Client: The target is a glyoxalase-like domain-containing protein from an unclassified Lysobacter, possibly just one domain of it: MTQLSAAAVMFVDNVDRISAFYRGVAAMTVVHADDEHVVLEAAGFQLIVHAIRYSDAGETTTYPLREDGCIKLCLPVSDIDTARSVAVGLGGELWPPEREWQARGVRVCDGRDPEGNVFQLRQSVS

The starting binder is a nanobody: EVQLVESGGGLVQAGGSLRLSCVASGITISDNILAWYRQPPGNERDWVATIVDSITYYADSVKGRFTVSRDNAKNTLYLQMNSLEPEDTATYYCWDANSYIWGQGTLVTVSS

Backbone model:
């Protein structure tokens, strides 16, 4: 019996850059890739990074923070401090430590990816 | 067991060059996200360069002077450092995002 994973599709300008970001920051693995999209997977969840417009790659060099998105990705990580350093190396950032919070044994930090999409990282504190 | 071992650090005059190596064991690095970081004395660890597949990224402070590359046959990550400045003095670390493993570090000292 085949089990389907929960998934989300994210439409982006640069599939390679965004997929590399989540591969590195959230330890996601590539399970499929072609010219138009990459499927990443972690913890039983798939993130499908899909091109908006393939021919427009490189037209936009700066991205405003997309604070008004109706859905925010929330991804588990083993170490937020390490992820913060990795995010810088992949063109994004995590918020400073004073903006972190903790609830129910989970340390939480928000950040932005290279195209200004807001996401969240969650780390178990045990 | 996964290990990353940096080498190639040392003392060099300003304007000189060094090539750092990071040899991986226990993993194959060909498809990994790999990076170099550095920690100046008494300071936080700073990002230097990242290689993802065939794409490379560099911190503004090293762009045009440093080149990251990998040799898949030798399972080794490299950092070629040219036009070194005293501000480049730091312990340099390699990082593998897939295993979340840091190397032990190699010290680079650039004298003026």
């Amino acid at each position: 019996m085949t089990q389907l994973s929960a998934a989300a599709v994210m439409f982006v300008d640069n599939v390679d850059r965004i997929s590399a970001f989540y591969r590195g920051v959230a330890a996601m693995t590539v399970v499929h890739a072609d010219d138009e999209h990459v499927v990443l997977e972690a913890a039983g969840f798939q993130l499908i990074v899909h091109a908006i417009r393939y021919s427009d790659a490189g037209e936009t060099t700066t991205y405003p923070l997309r604070e008004d998105g109706c859905i925010k990705l929330c991804l588990p990580v083993s170490d937020i401090d390490t992820a913060r350093s990795v995010a810088v190396g992949l063109g994004g950032e995590l918020w400073p430590p004073e903006r972190e919070w903790q609830a129910r044994g989970v340390r939480v930090c928000d950040g932005r990816d290279p195209e200004g999409n807001v996401f969240q990282l969650r780390q178990s504190v045990s | 067991e996964v290990q990353l071992v940096e080498s190639g650090g040392g003392l060099v005059q300003a304007g000189g060059s060094l090539r750092l190596s990071c040899v991986a064991s226990g993993i194959t690095i060909s498809d990994n996200i790999l990076a170099w970081y550095r920690q100046p004395p008494g300071n936080e660890r700073d990002w230097v360069a990242t290689i993802v597949d065939s794409i490379t990224y560099y911190a503004d402070s090293v762009k045009g002077r440093f080149t990251v590359s990998r040799d898949n046959a030798k399972n080794t990550l490299y950092l070629q450092m040219n036009s070194l400045e005293p501000e480049d003095t730091a312990t340099y670390y390699c990082w593998d995002a897939n295993s979340y493993i840091w190397g032990q570090g190699t010290l680079v000292t650039v004298s003026s």

Where do they meet?

Consultant: At a mostly helical site, formed by target residues from Asp16 to Ala27 and from Thr82 to Leu90. Numbering is sequential along each chain, with no antibody scheme. All structures and binding effects here are computed rather than measured, so they may be mistaken.

Client: What does swapping the binder's tyrosine 100 to arginine do, in CDR3?

Consultant: Predicted affinity rises, making this candidate the reference, the design that subsequent swaps build on and are compared with. Tyr100 hydrogen-bonds to the target's Val25 backbone and rests against Ala27 and Thr82. Arginine keeps only Thr82, while binder Tyr57 picks up target Leu90. These contacts don't readily explain the gain.

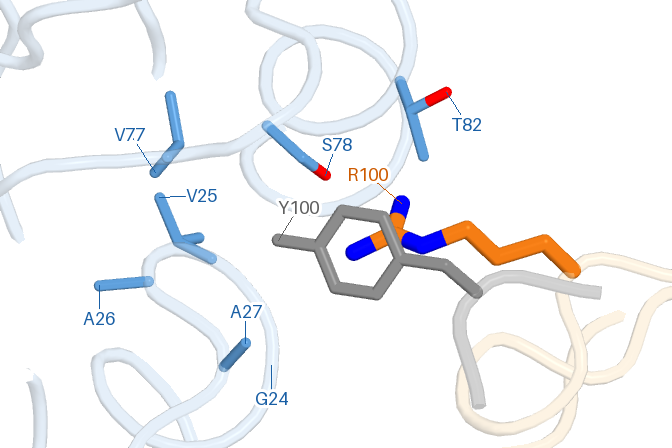
Tyrosine 100 (gray) to arginine (orange), with target residues in blue, including Val25, Ala27 and Thr82. Here and below, any dashes link polar atoms that lie close in one sampled model; a bond that most other predictions lack is treated as absent in the text.

Client: And isoleucine 33 to tryptophan, in CDR1?

Consultant: That candidate is predicted to bind much more weakly. Ile33 nestles against the target's Arg23 and Leu90, whereas tryptophan leaves the binder without a reliable placement. The spot may be selective about side-chain shape.

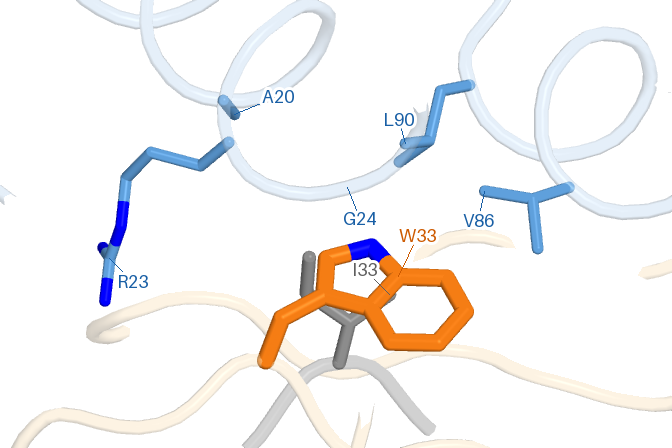
Isoleucine 33 to tryptophan, with target Ala20, Arg23 and Leu90.

Client: What about alanine 97 to tyrosine, in CDR3?

Consultant: The swap is predicted to boost binding and joins the reference. Alanine has no lasting contact, but tyrosine reaches the target's Val86 and Leu90. Its ring probably covers hydrophobic surface that a methyl group leaves exposed.

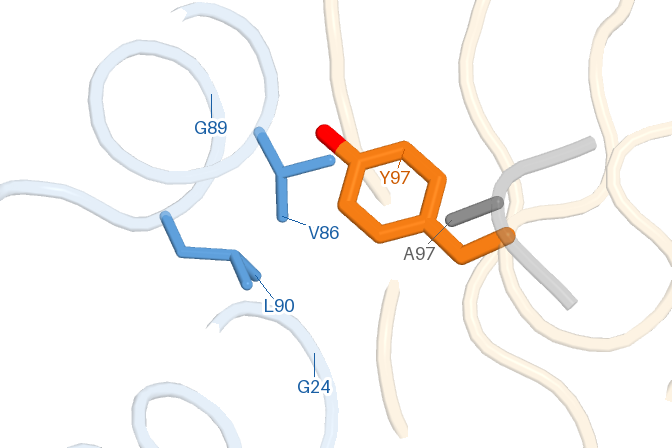
Alanine 97 to tyrosine, with target Gly24, Val86 and Leu90.

Client: Serine 54 to lysine, in CDR2?

Consultant: The modelled interaction gets much stronger, and Lys54 is carried forward. Neither side chain holds a contact with the target, so the effect may be indirect. Binder Ile33 gains target Ala20, and the framework's Tyr37 settles against target Val86 and hydrogen-bonds to its backbone. Binder Tyr57 leaves target Leu90 and Gly91.

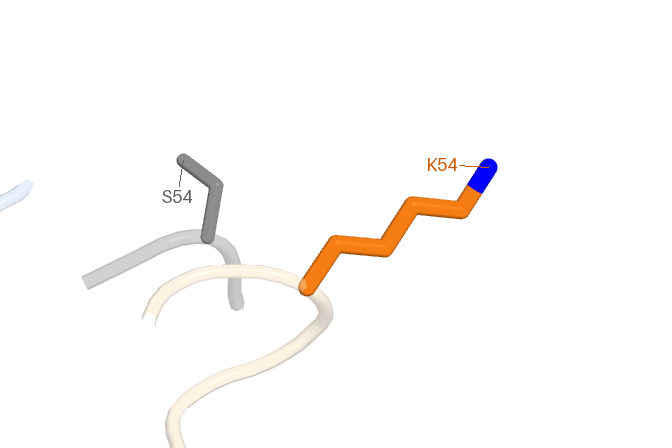
Serine 54 to lysine, with no target residue near enough to draw.

Client: How does tyrosine 57 to arginine fare, also in CDR2?

Consultant: Predicted affinity is about the same, so the reference keeps tyrosine. Packing against target Arg17 gives way to a hydrogen bond with the target's Gly89 backbone, apparently an even trade.

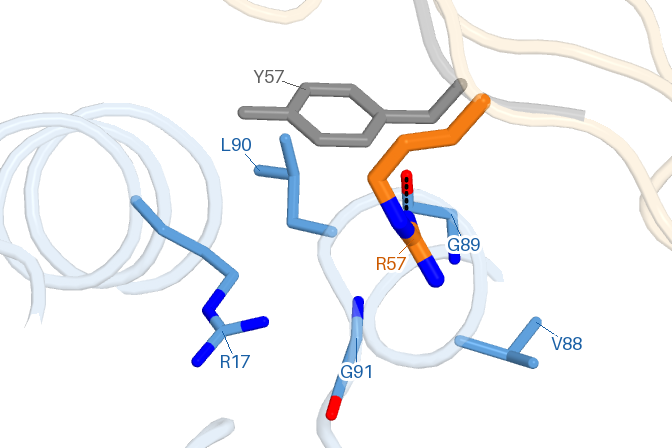
Tyrosine 57 to arginine, with target Arg17 and Gly89.

Client: Aspartate 53 to leucine, in the same loop?

Consultant: The calculation strongly disfavors it. Asp53, salt-bridged to target Arg23 in the starting design, only grazes it in the reference. Leucine leans on target Asp16 instead. Some contacts appear elsewhere, but binder Tyr37 loses its hydrogen bonds to the target's Val86 and Gly89 backbone. A negative charge near Arg23 may matter even without close contact.

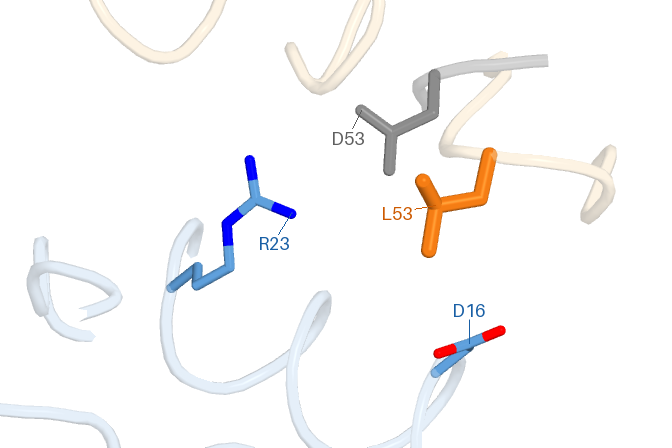
Aspartate 53 to leucine, with target Asp16 and Arg23.

Client: What happens with isoleucine 33 to glutamate?

Consultant: Predicted affinity falls sharply. Ile33 now lies against the target's Ala20, Arg23 and Leu90, and with glutamate no dependable arrangement emerges. Despite the nearby arginine, this patch seems to need a fitted nonpolar group.

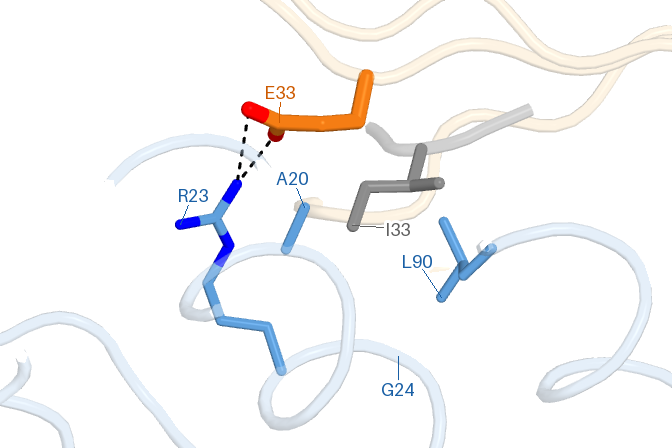
Isoleucine 33 to glutamate, with target Ala20, Arg23 and Leu90.

Client: And tyrosine 97 to tryptophan?

Consultant: This candidate is predicted to bind far more weakly. In the reference, Tyr97 covers target Gly24, Val86 and Leu90 and hydrogen-bonds to the Val86 backbone. With tryptophan, the binder's position becomes uncertain. The larger ring, lacking a hydroxyl, probably cannot reproduce that fit.

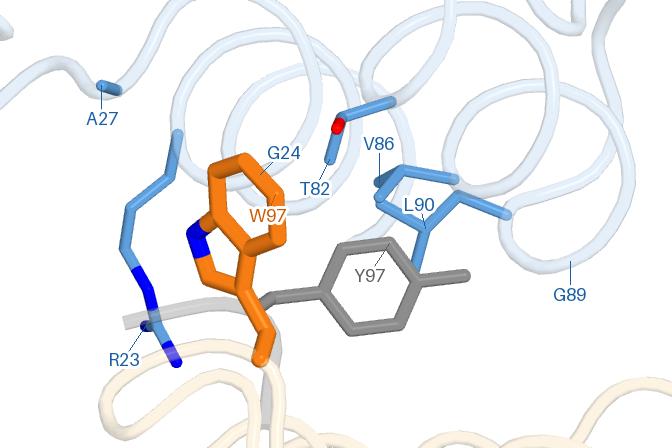
Tyrosine 97 to tryptophan, with target Gly24, Val86 and Leu90.

Client: Isoleucine 33 to valine?

Consultant: It is predicted to diminish binding greatly, and the complex cannot be modelled with confidence. Valine is just one carbon smaller, which suggests that spanning target Ala20, Arg23 and Leu90 takes isoleucine's particular shape as well as its hydrophobicity.

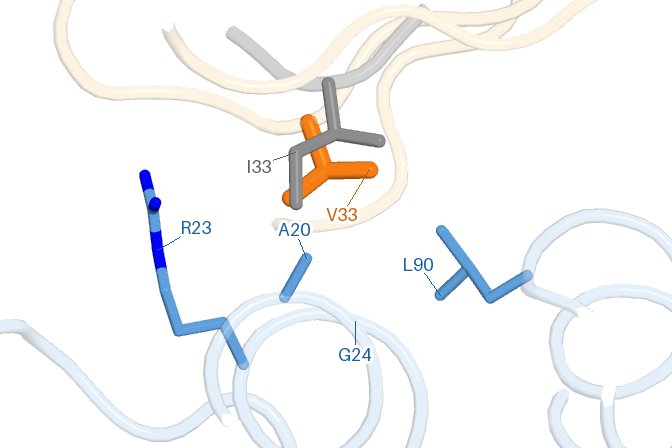
Isoleucine 33 to valine, with target Ala20, Arg23 and Leu90.

Client: What about isoleucine 33 to tyrosine?

Consultant: The modelled interaction gets much weaker. No trustworthy binding geometry replaces isoleucine's packing against target Ala20, Arg23 and Leu90. Larger, smaller and charged replacements all fare poorly, pointing to a close steric match.

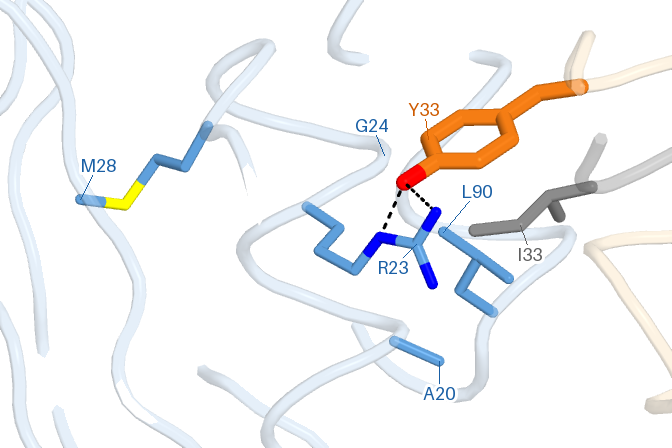
Isoleucine 33 to tyrosine, with target Ala20, Arg23, Met28 and Leu90.

Client: Aspartate 31 to glutamine, in CDR1?

Consultant: Predicted binding is essentially unchanged, and the reference stands. Both side chains merely brush target Arg23, so this position probably contributes little.

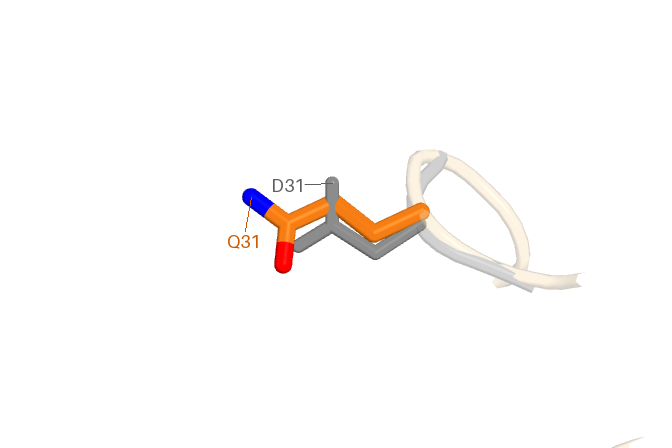
Aspartate 31 to glutamine, with no target residue close enough to show.

Client: How does tyrosine 97 to glutamate do?

Consultant: Predicted affinity falls steeply. Glutamate still touches target Val86, but gives up Gly24, Leu90 and the backbone hydrogen bond. Binder Tyr37 also loses its hydrogen bonds, though binder Asp31 and Tyr57 gain contacts. A carboxylate is probably a poor substitute for a ring on this nonpolar surface.

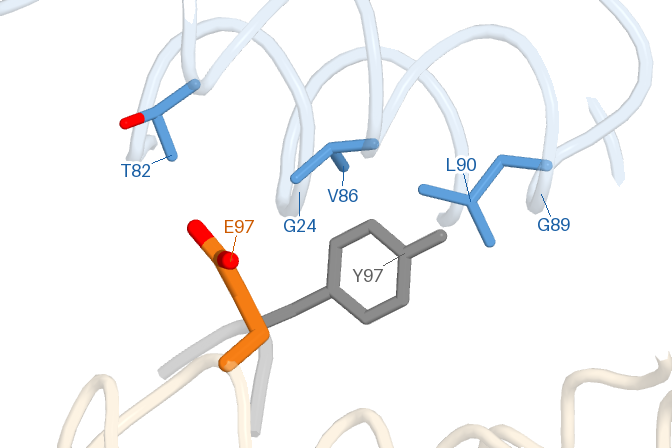
Tyrosine 97 to glutamate, with target Gly24, Val86 and Leu90.

Client: And tyrosine 97 to isoleucine?

Consultant: That candidate is predicted to bind more weakly. Of tyrosine's contacts, isoleucine retains only the packing against target Val86. Binder Ile33 parts from target Ala20, and binder Tyr37 from Val86. Hydrophobicity alone seems insufficient without tyrosine's reach and hydrogen bond.

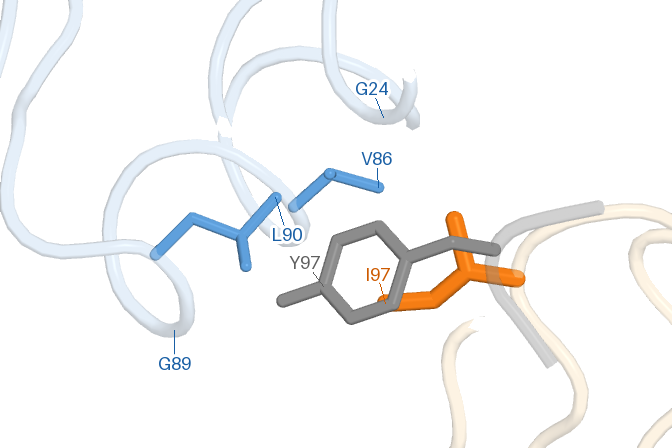
Tyrosine 97 to isoleucine, with target Gly24, Val86 and Leu90.

Client: Threonine 50 to histidine, in CDR2?

Consultant: It is heavily disfavored by the calculation. Thr50 hydrogen-bonds to the target's Gly89 backbone, while the histidine candidate has no well-defined placement. Glycine allows a close approach, which may leave too little room for a ring.

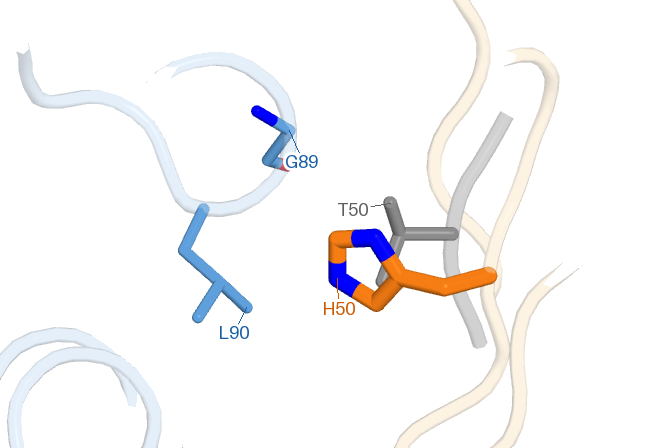
Threonine 50 to histidine, with target Gly89 and Leu90.

Client: What does tyrosine 97 to arginine do?

Consultant: The modelled interaction gets weaker. Arginine lies along target Thr82 and Val86 and hydrogen-bonds to the Gly24 backbone, but loses Leu90 and the bond to Val86. Binder Tyr37 trades target Val86 for Ser85. The new contacts apparently don't make up for tyrosine's fit.

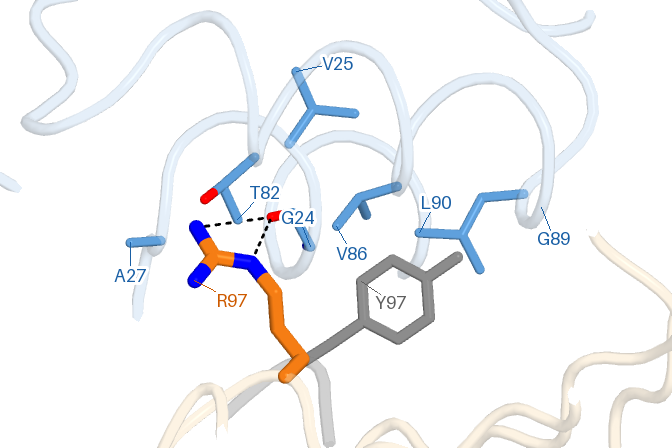
Tyrosine 97 to arginine, with target Gly24, Thr82, Val86 and Leu90.

Client: Aspartate 53 to asparagine?

Consultant: The swap is predicted to diminish binding substantially. The faint contact with target Arg23 disappears, as does binder Tyr37's hydrogen bond to target Gly89. Asparagine is similar in size but neutral, so together with the leucine result this suggests that the charge matters.

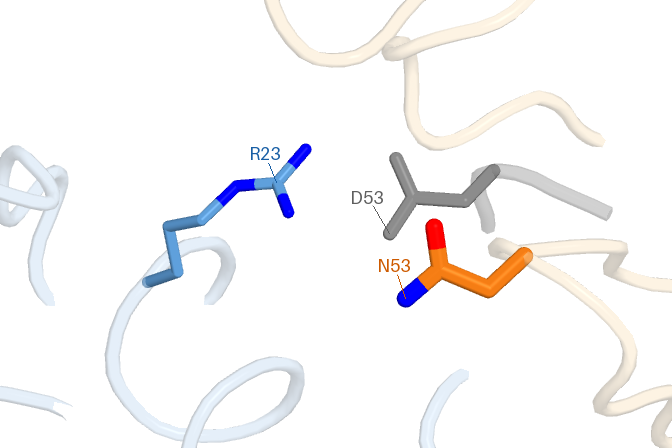
Aspartate 53 to asparagine, with target Arg23.

Client: And valine 52 to glutamate, in CDR2?

Consultant: Predicted affinity falls. Valine rests on target Ala20, whereas glutamate forms a salt bridge with target Arg23. Binder Lys54 also pairs with target Asp16, but binder Ile33 loses target Leu90. Salt bridges carry a desolvation cost and here may not repay the lost nonpolar packing.

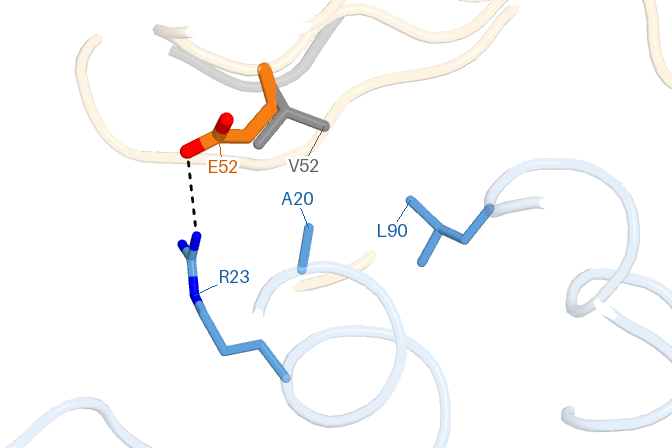
Valine 52 to glutamate, with target Ala20, Arg23 and Leu90.

Client: Which candidate is best overall?

Consultant: The one combining tyrosine 100 to arginine, alanine 97 to tyrosine and serine 54 to lysine. It is predicted to bind far more tightly than the starting design, and its interface is modelled with confidence. Its sequence is: EVQLVESGGGLVQAGGSLRLSCVASGITISDNILAWYRQPPGNERDWVATIVDKITYYADSVKGRFTVSRDNAKNTLYLQMNSLEPEDTATYYCWDYNSRIWGQGTLVTVSS

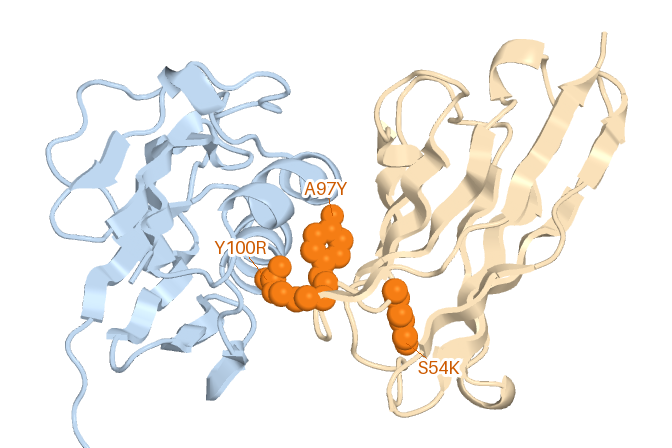
The whole final complex, with the target pale blue, the binder pale orange, and binder Lys54, Tyr97 and Arg100 as orange spheres.

Client: So what does this target want from a binder?

Consultant: The predictions favor closely fitted nonpolar contact with target Ala20, Val86 and Leu90, plus hydrogen bonds to the target's backbone. On the binder, that means isoleucine at 33, tyrosine's ring and hydroxyl at 97, the small hydrogen-bonding threonine at 50 and nonpolar valine at 52. Binder Tyr37, Trp47, Trp95 and Trp102 add aromatic contacts along the target's Thr82 to Gly89 stretch, though no swap tests them.

The calculation also favors a negative charge at binder position 53, lysine at 54 and arginine at 100, which ends up hydrogen-bonded to the target's Gly24 backbone. Direct contacts explain those preferences poorly. Positions 31 and 57 each tolerate the one swap tried. The predictions argue against resizing or charging Ile33, replacing Tyr97, putting a ring at 50, neutralizing Asp53, or trading Val52's packing for a salt bridge.